Q: A phenylalanine on a target helix, surrounded by hydrophobic side chains from the binder, marks this site on a bacterial DUF2299 domain-containing protein.

The target sequence is: MSKSITEEMVKDVIKEWARNKAENGEIIFDETFCGGKFVRYKTDKMTLLIPDNIEGKLSGWKRPDHYAYEIECNQTILNLMLTFSYTNISDETKKICEKLWNNFKMMPKMDTENSGDNYFRLCIYDANIKEYNEKEIYEAMDKLFYQMKGYEEFICYKLQKGKI

The starting minibinder, 71 residues long, is: MTEIEKAQAKEIRENHYFLRFIIDNFLPDDEEAKEKLKALEKMVGVMPQAELIEIQKAFAEELEDQIEAQQ

The predicted pose of the binder on its target:
Amino acid sequence: MSKSITEEMVKDVIKEWARNKAENGEIIFDETFCGGKFVRYKTDKMTLLIPDNIEGKLSGWKRPDHYAYEIECNQTILNLMLTFSYTNISDETKKICEKLWNNFKMMPKMDTENSGDNYFRLCIYDANIKEYNEKEIYEAMDKLFYQMKGYEEFICYKLQKGKI
Amino acid sequence: MTEIEKAQAKEIRENHYFLRFIIDNFLPDDEEAKEKLKALEKMVGVMPQAELIEIQKAFAEELEDQIEAQQ
């Protein structure tokens, strides 16, 4: 394993990647949503489907957000995940989340046994990063984003056409 | 670039992501579909954006029909 990159450096590179995507209008990036090991972003289309809480109630992230695209690096594996928080979610928004889960979940059951919060992940894509250099991290993030954006567009297509 | 042109460019990118997802996950051995998508990608900046969007949408319907026929 290369020793030239720290986890802090990897997270900082991912944040820079996210700033670039936001400048190009491809994502919505509020850096205050990043926490712990995660870089988090949203998109305009998914935000329309899963809107923020409007009653001042806070999700498991202690924010009005009920979903996030979450990015973390665990050793050599870079993950991009679509995660929902059910804490204080409205009945209307919960019905949408359940519809998405029932029709589009891509992975087996999330492991939530050690959590007291109501989180679940609809989809995870991962990529292996070997050298931990900035170029490799950007390329991996672009690949993961490309895959996840395709998945998002597929969801929107099926919902728009009434196919689910 | 105008706001309309920016919105069209965004739609073209999103349609490309959708078409690629469909081909990769449902039609991975369809080389004709892959070549058509590649050809459409090359038309970005060459063909009027509204025309490219219409072609992408028609292609999406063709691919959806192919997938249903396999079911």

How do they meet?

A: That phenylalanine is the target's F154, and F18, F21, I22 and F26 from binder helix 1 gather around it. On binder helix 3, E61 and E64 pair with target lysines. Every structure and every effect on binding described here is a computed prediction, not a measurement.

Q: What does I22M do in the opening round?

A: It scores above the start and becomes the baseline, the design on which the next change is made. Both side chains lie against the target's F154, but unbranched, flexible methionine may fit the ring more easily. Elsewhere, binder E64 gains contact with target Y157, while binder Y17 loses touch with target E26 and K149.

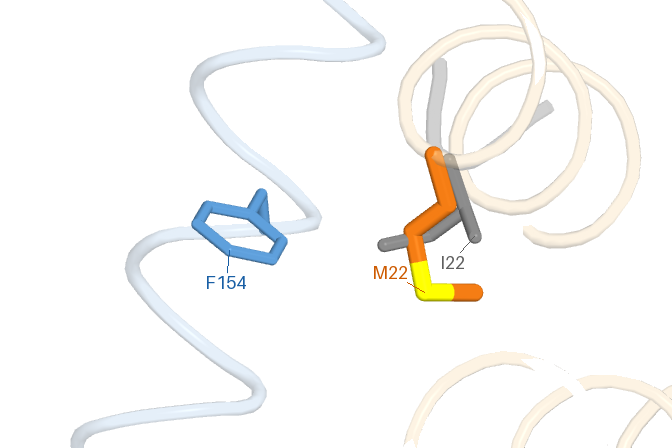
I22M beside target F154, with the old side chain gray, the new one orange and target residues blue. Each close-up shows one of several predicted models, with close polar atoms joined by dashes; the text goes by what most predictions agree on, which may be fewer bonds.

Q: What about F18L together with F21G, both in helix 1?

A: The pair scores below the baseline and is dropped. Binder L18 keeps the old contacts with target E153, F154 and Y157. Binder F21, however, covers target G150, Y151 and F154, whereas glycine only grazes G150. The binder also shifts, and its E14 loses a salt bridge to target K149. The missing ring at 21 is a plausible cause, though this round alone cannot separate the changes.

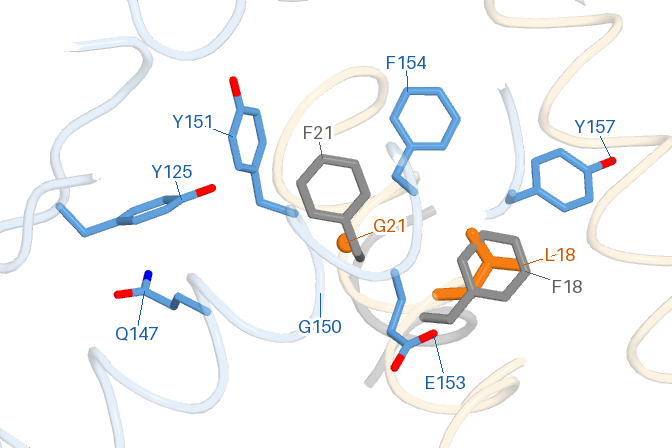
F18L and F21G, with target G150, Y151, E153, F154 and Y157.

Q: And F18L by itself?

A: That scores far above the baseline and is carried forward, which points to F21G as the trouble in the previous round. Leucine meets the same target residues as phenylalanine, E153, F154 and Y157, so its advantage may be a less crowded fit between them. Binder R20 also gains packing and a hydrogen bond with target Y146, although the salt bridges to target K149 and K163 disappear.

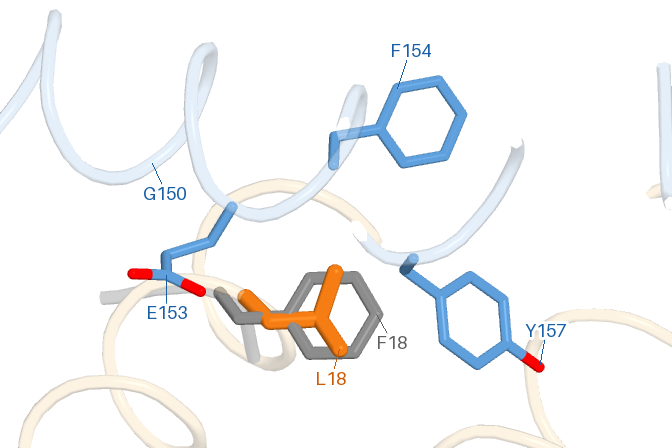
F18L among target G150, E153, F154 and Y157.

Q: How does F21Y fare?

A: It scores about level with the baseline, so F21 stays. Tyrosine covers the same target residues, G150, Y151 and F154. Having no side chain, G150 leaves room on the helix surface for a flat ring, and either ring seems to serve. The added hydroxyl brings no evident benefit.

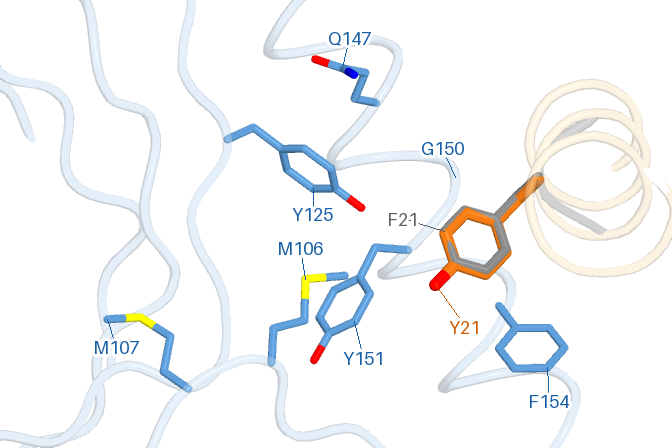
F21Y with target M107, Y125, G150, Y151 and F154.

Q: What happens with H16L and R20I in helix 1?

A: Together they score far below the baseline. Binder H16 and R20 both rest against target Y146 and hydrogen-bond to it, with R20 also reaching its backbone. The variant cannot be placed reliably on the target. Leucine and isoleucine side chains cannot form those bonds, which may explain the drop, but neither change is isolated.

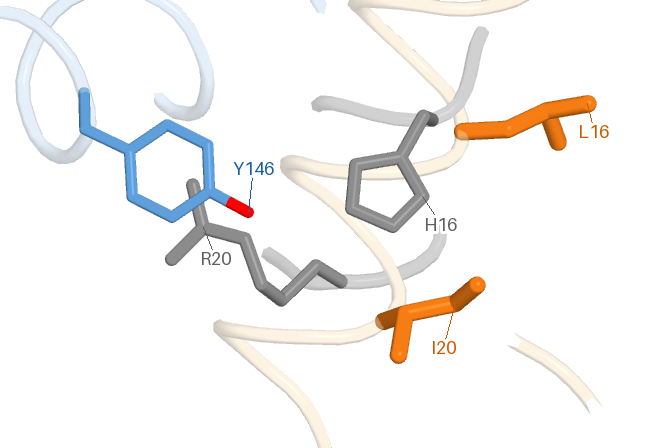
H16L and R20I laid onto the baseline's pose, beside target Y146.

Q: Where does E14Q land?

A: Below the baseline, so the glutamate remains. In binder helix 1, E14 forms a salt bridge with target K45 while sitting close to the negative charge of target E153. Glutamine still touches E153 but offers K45 only a neutral hydrogen bond. The charge pair appears to be worth more than relief from the repulsion, even with binder E64 regaining its bridge to target K163.

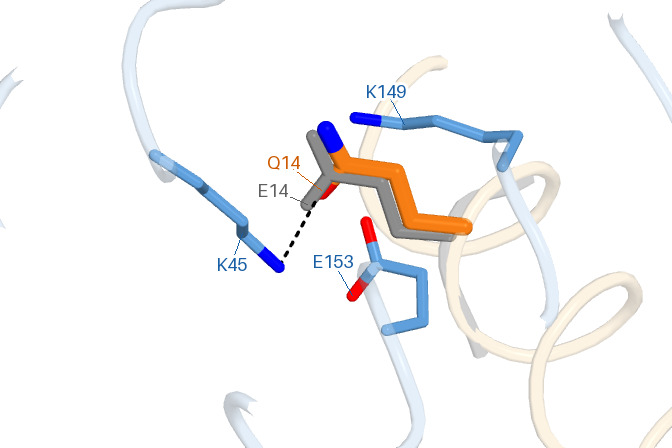
E14Q near target K45, K149 and E153.

Q: Over on helix 3, what does A60F do?

A: This change scores far below the baseline. Alanine and phenylalanine both touch target Y157, but with the larger residue, the hydrogen bond to Y157 passes from binder E61 to binder E64. Binder R20 also loses packing and a hydrogen bond at target Y146. A bulky ring here may disturb how both binder helices sit.

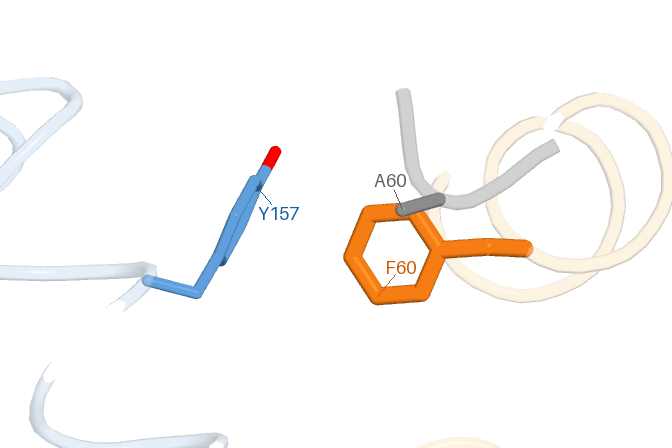
A60F next to target Y157.

Q: How about L18F combined with F21N?

A: The result falls far below the baseline, and no dependable arrangement of the complex emerges. L18F undoes the favorable change beside target E153, F154 and Y157, so it probably contributes. F21N replaces the ring over target G150, Y151 and F154 with a small polar amide, which may add to the cost, though its share is unknown.

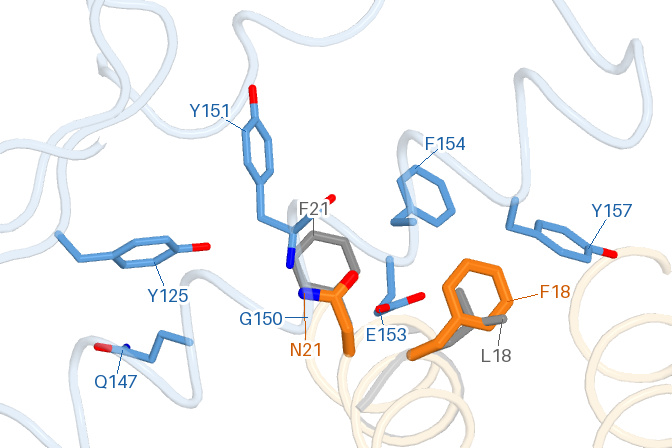
L18F and F21N laid onto the baseline's pose, with target G150, Y151, E153, F154 and Y157.

Q: What comes of M22V?

A: Valine scores below the baseline, and methionine is retained. Binder residue 22 still touches target F154, and binder E64 even gains a salt bridge to target K163, so the contacts do not explain the decline. Both valine and isoleucine branch close to the backbone, however, and both trail methionine, suggesting that reach and flexibility suit this position.

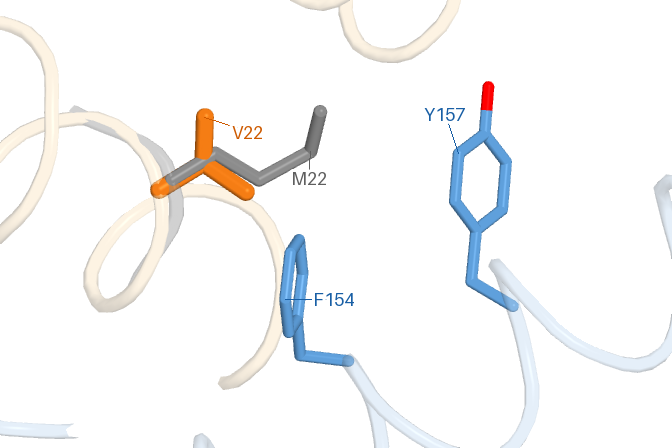
M22V beside target F154 and Y157.

Q: And a round with F21L and F26R?

A: It scores far below the baseline, leaving the binder's position uncertain. In the baseline, both binder rings lean on target F154, and F21 extends across target G150 and Y151. Leucine gives up the flat face, while arginine brings charge into a hydrophobic cluster. Either or both could be responsible.

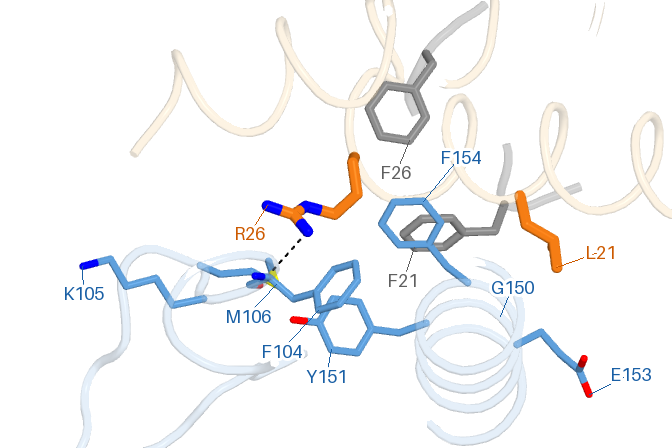
F21L and F26R, with target F104, K105, M106, G150, Y151 and F154.

Q: What does L18H paired with F26I give?

A: A design that scores far below the baseline. Binder H18 still meets target E153, F154 and Y157, and binder I26 touches target M107 as well as F154. However, binder R20 loses a hydrogen bond to target Y146, and binder A60 parts from target Y157. Polar histidine may suit leucine's niche poorly, but its effect cannot be separated from losing the ring at 26.

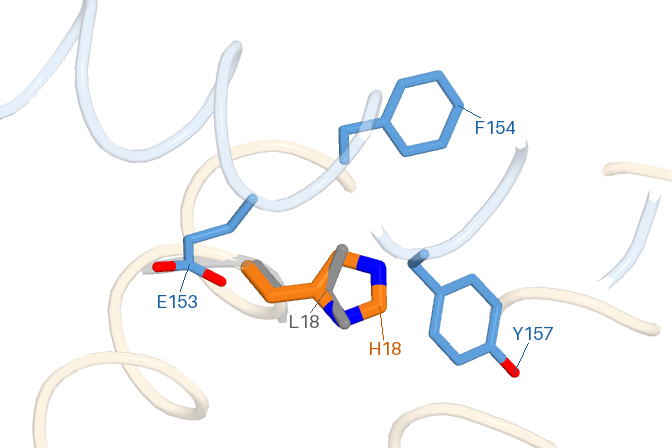
L18H among target E153, F154 and Y157.

Q: How do Y17D in helix 1 and E64D in helix 3 fare together?

A: They score above the baseline, and both are carried forward. Binder D17 gives up tyrosine's contact with target Y146 but stays against target K149, where a negative charge may be welcome. Binder D64 keeps its contact with target Y157 and its salt bridge to K158, and now also bridges to K161 and K163. Binder E68 gains a bridge to target K158, while binder K10 loses its bridge to target D44. Better charge matching along the lysines is a reasonable explanation, though neither change can take the credit alone.

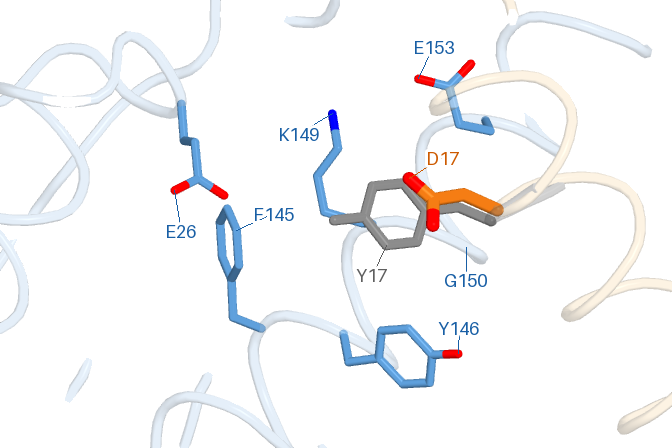
Y17D near target F145, Y146, K149 and E153.

Q: What about an aspartate at 18, with L18D?

A: That scores far below the new baseline, with no trustworthy placement on the target. Binder L18 lies against the rings of target F154 and Y157 and beside target E153. Aspartate would remove hydrophobic surface and set a negative charge next to that glutamate, both probably costly.

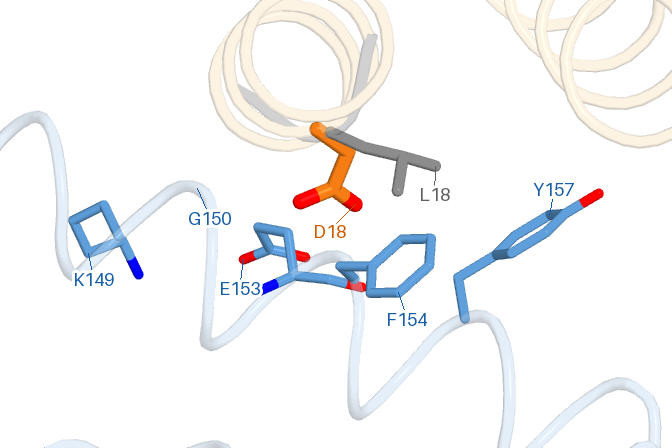
L18D laid onto the baseline's pose, with target E153, F154 and Y157.

Q: How does R20W compare?

A: Tryptophan scores far below the baseline, and the modelled complex is too uncertain to show new contacts. Binder R20 lies along target Y146 and hydrogen-bonds to both its side chain and its backbone. A rigid indole probably cannot reproduce what arginine does with its long, flexible chain and donor-rich tip.

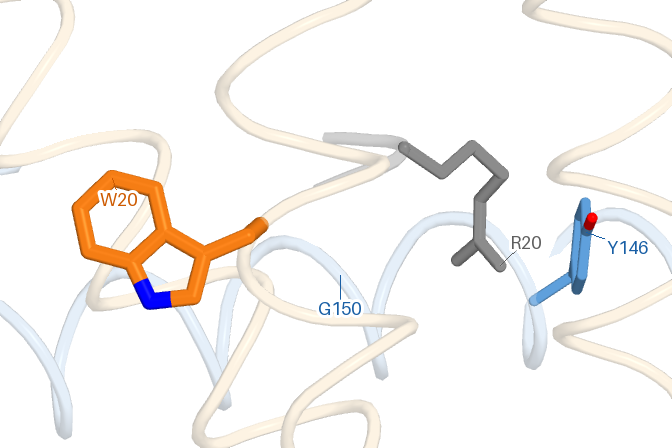
R20W laid onto the baseline's pose, beside target Y146 and G150.

Q: What is the effect of E14P with L18Q?

A: The combination scores far below the baseline and yields no convincing pose. Proline removes the charge that pairs with target K45 and may distort binder helix 1. Glutamine puts a polar amide where leucine meets target F154 and Y157. Both are plausible liabilities, and this round does not distinguish them.

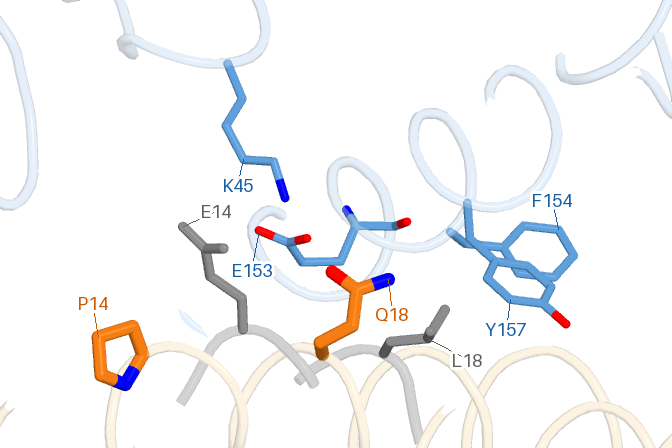
E14P and L18Q laid onto the baseline's pose, with target K45, E153, F154 and Y157.

Q: And L18S with E68D?

A: This pair scores far below the baseline and is set aside. Serine at binder position 18 touches target E153 but no longer reaches F154 or Y157. On binder helix 3, residue 68 switches its salt bridge from target K158 to K163. Binder M22 and A60 make new interactions with target Y157, and binder D17 meets target E153. These may fail to replace leucine's packing, although E68D could also contribute.

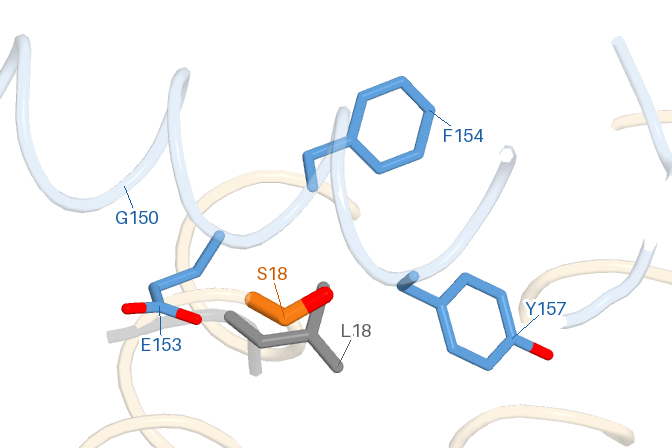
L18S among target G150, E153, F154 and Y157.

Q: Which design stands highest overall?

A: The one carrying Y17D, F18L, I22M and E64D. It scores far above the start, and its interface is predicted with confidence.

Its sequence is: MTEIEKAQAKEIRENHDLLRFMIDNFLPDDEEAKEKLKALEKMVGVMPQAELIEIQKAFAEELDDQIEAQQ

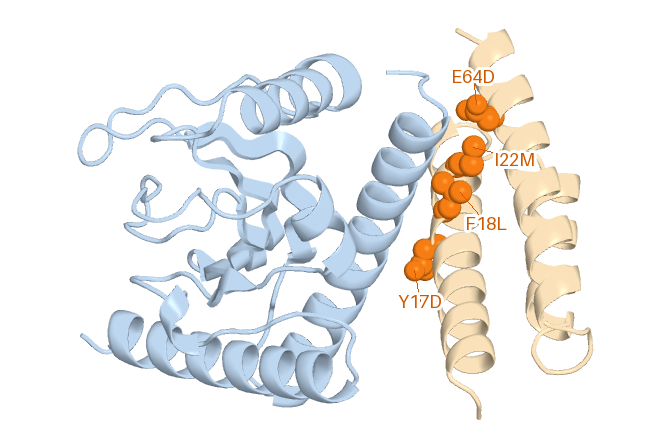
The whole final complex, with the target pale blue, the binder pale orange and side chains that differ from the start as orange spheres.

Q: So what does this target want from a binder?

A: The predictions favor a closely fitted hydrophobic cluster on binder helix 1 around target F154. That means leucine at 18, phenylalanine or tyrosine at 21 over target G150, and methionine at 22. Binder F26 completes the cluster, though it is never changed alone.

Around that core, they favor polar partners: binder R20 hydrogen-bonding to target Y146, and binder E14 pairing with target K45. On binder helix 3, a small alanine at 60 sits against target Y157, while acidic residues at 61, 64 and 68 face target K158, K161 and K163. Aspartates at binder positions 17 and 64 are favored as a pair.

In the binder, the predictions argue against aromatic, polar or charged residues at 18, removing the ring at 21, short branched side chains at 22, neutralizing 14, and bulky rings at 20 or 60.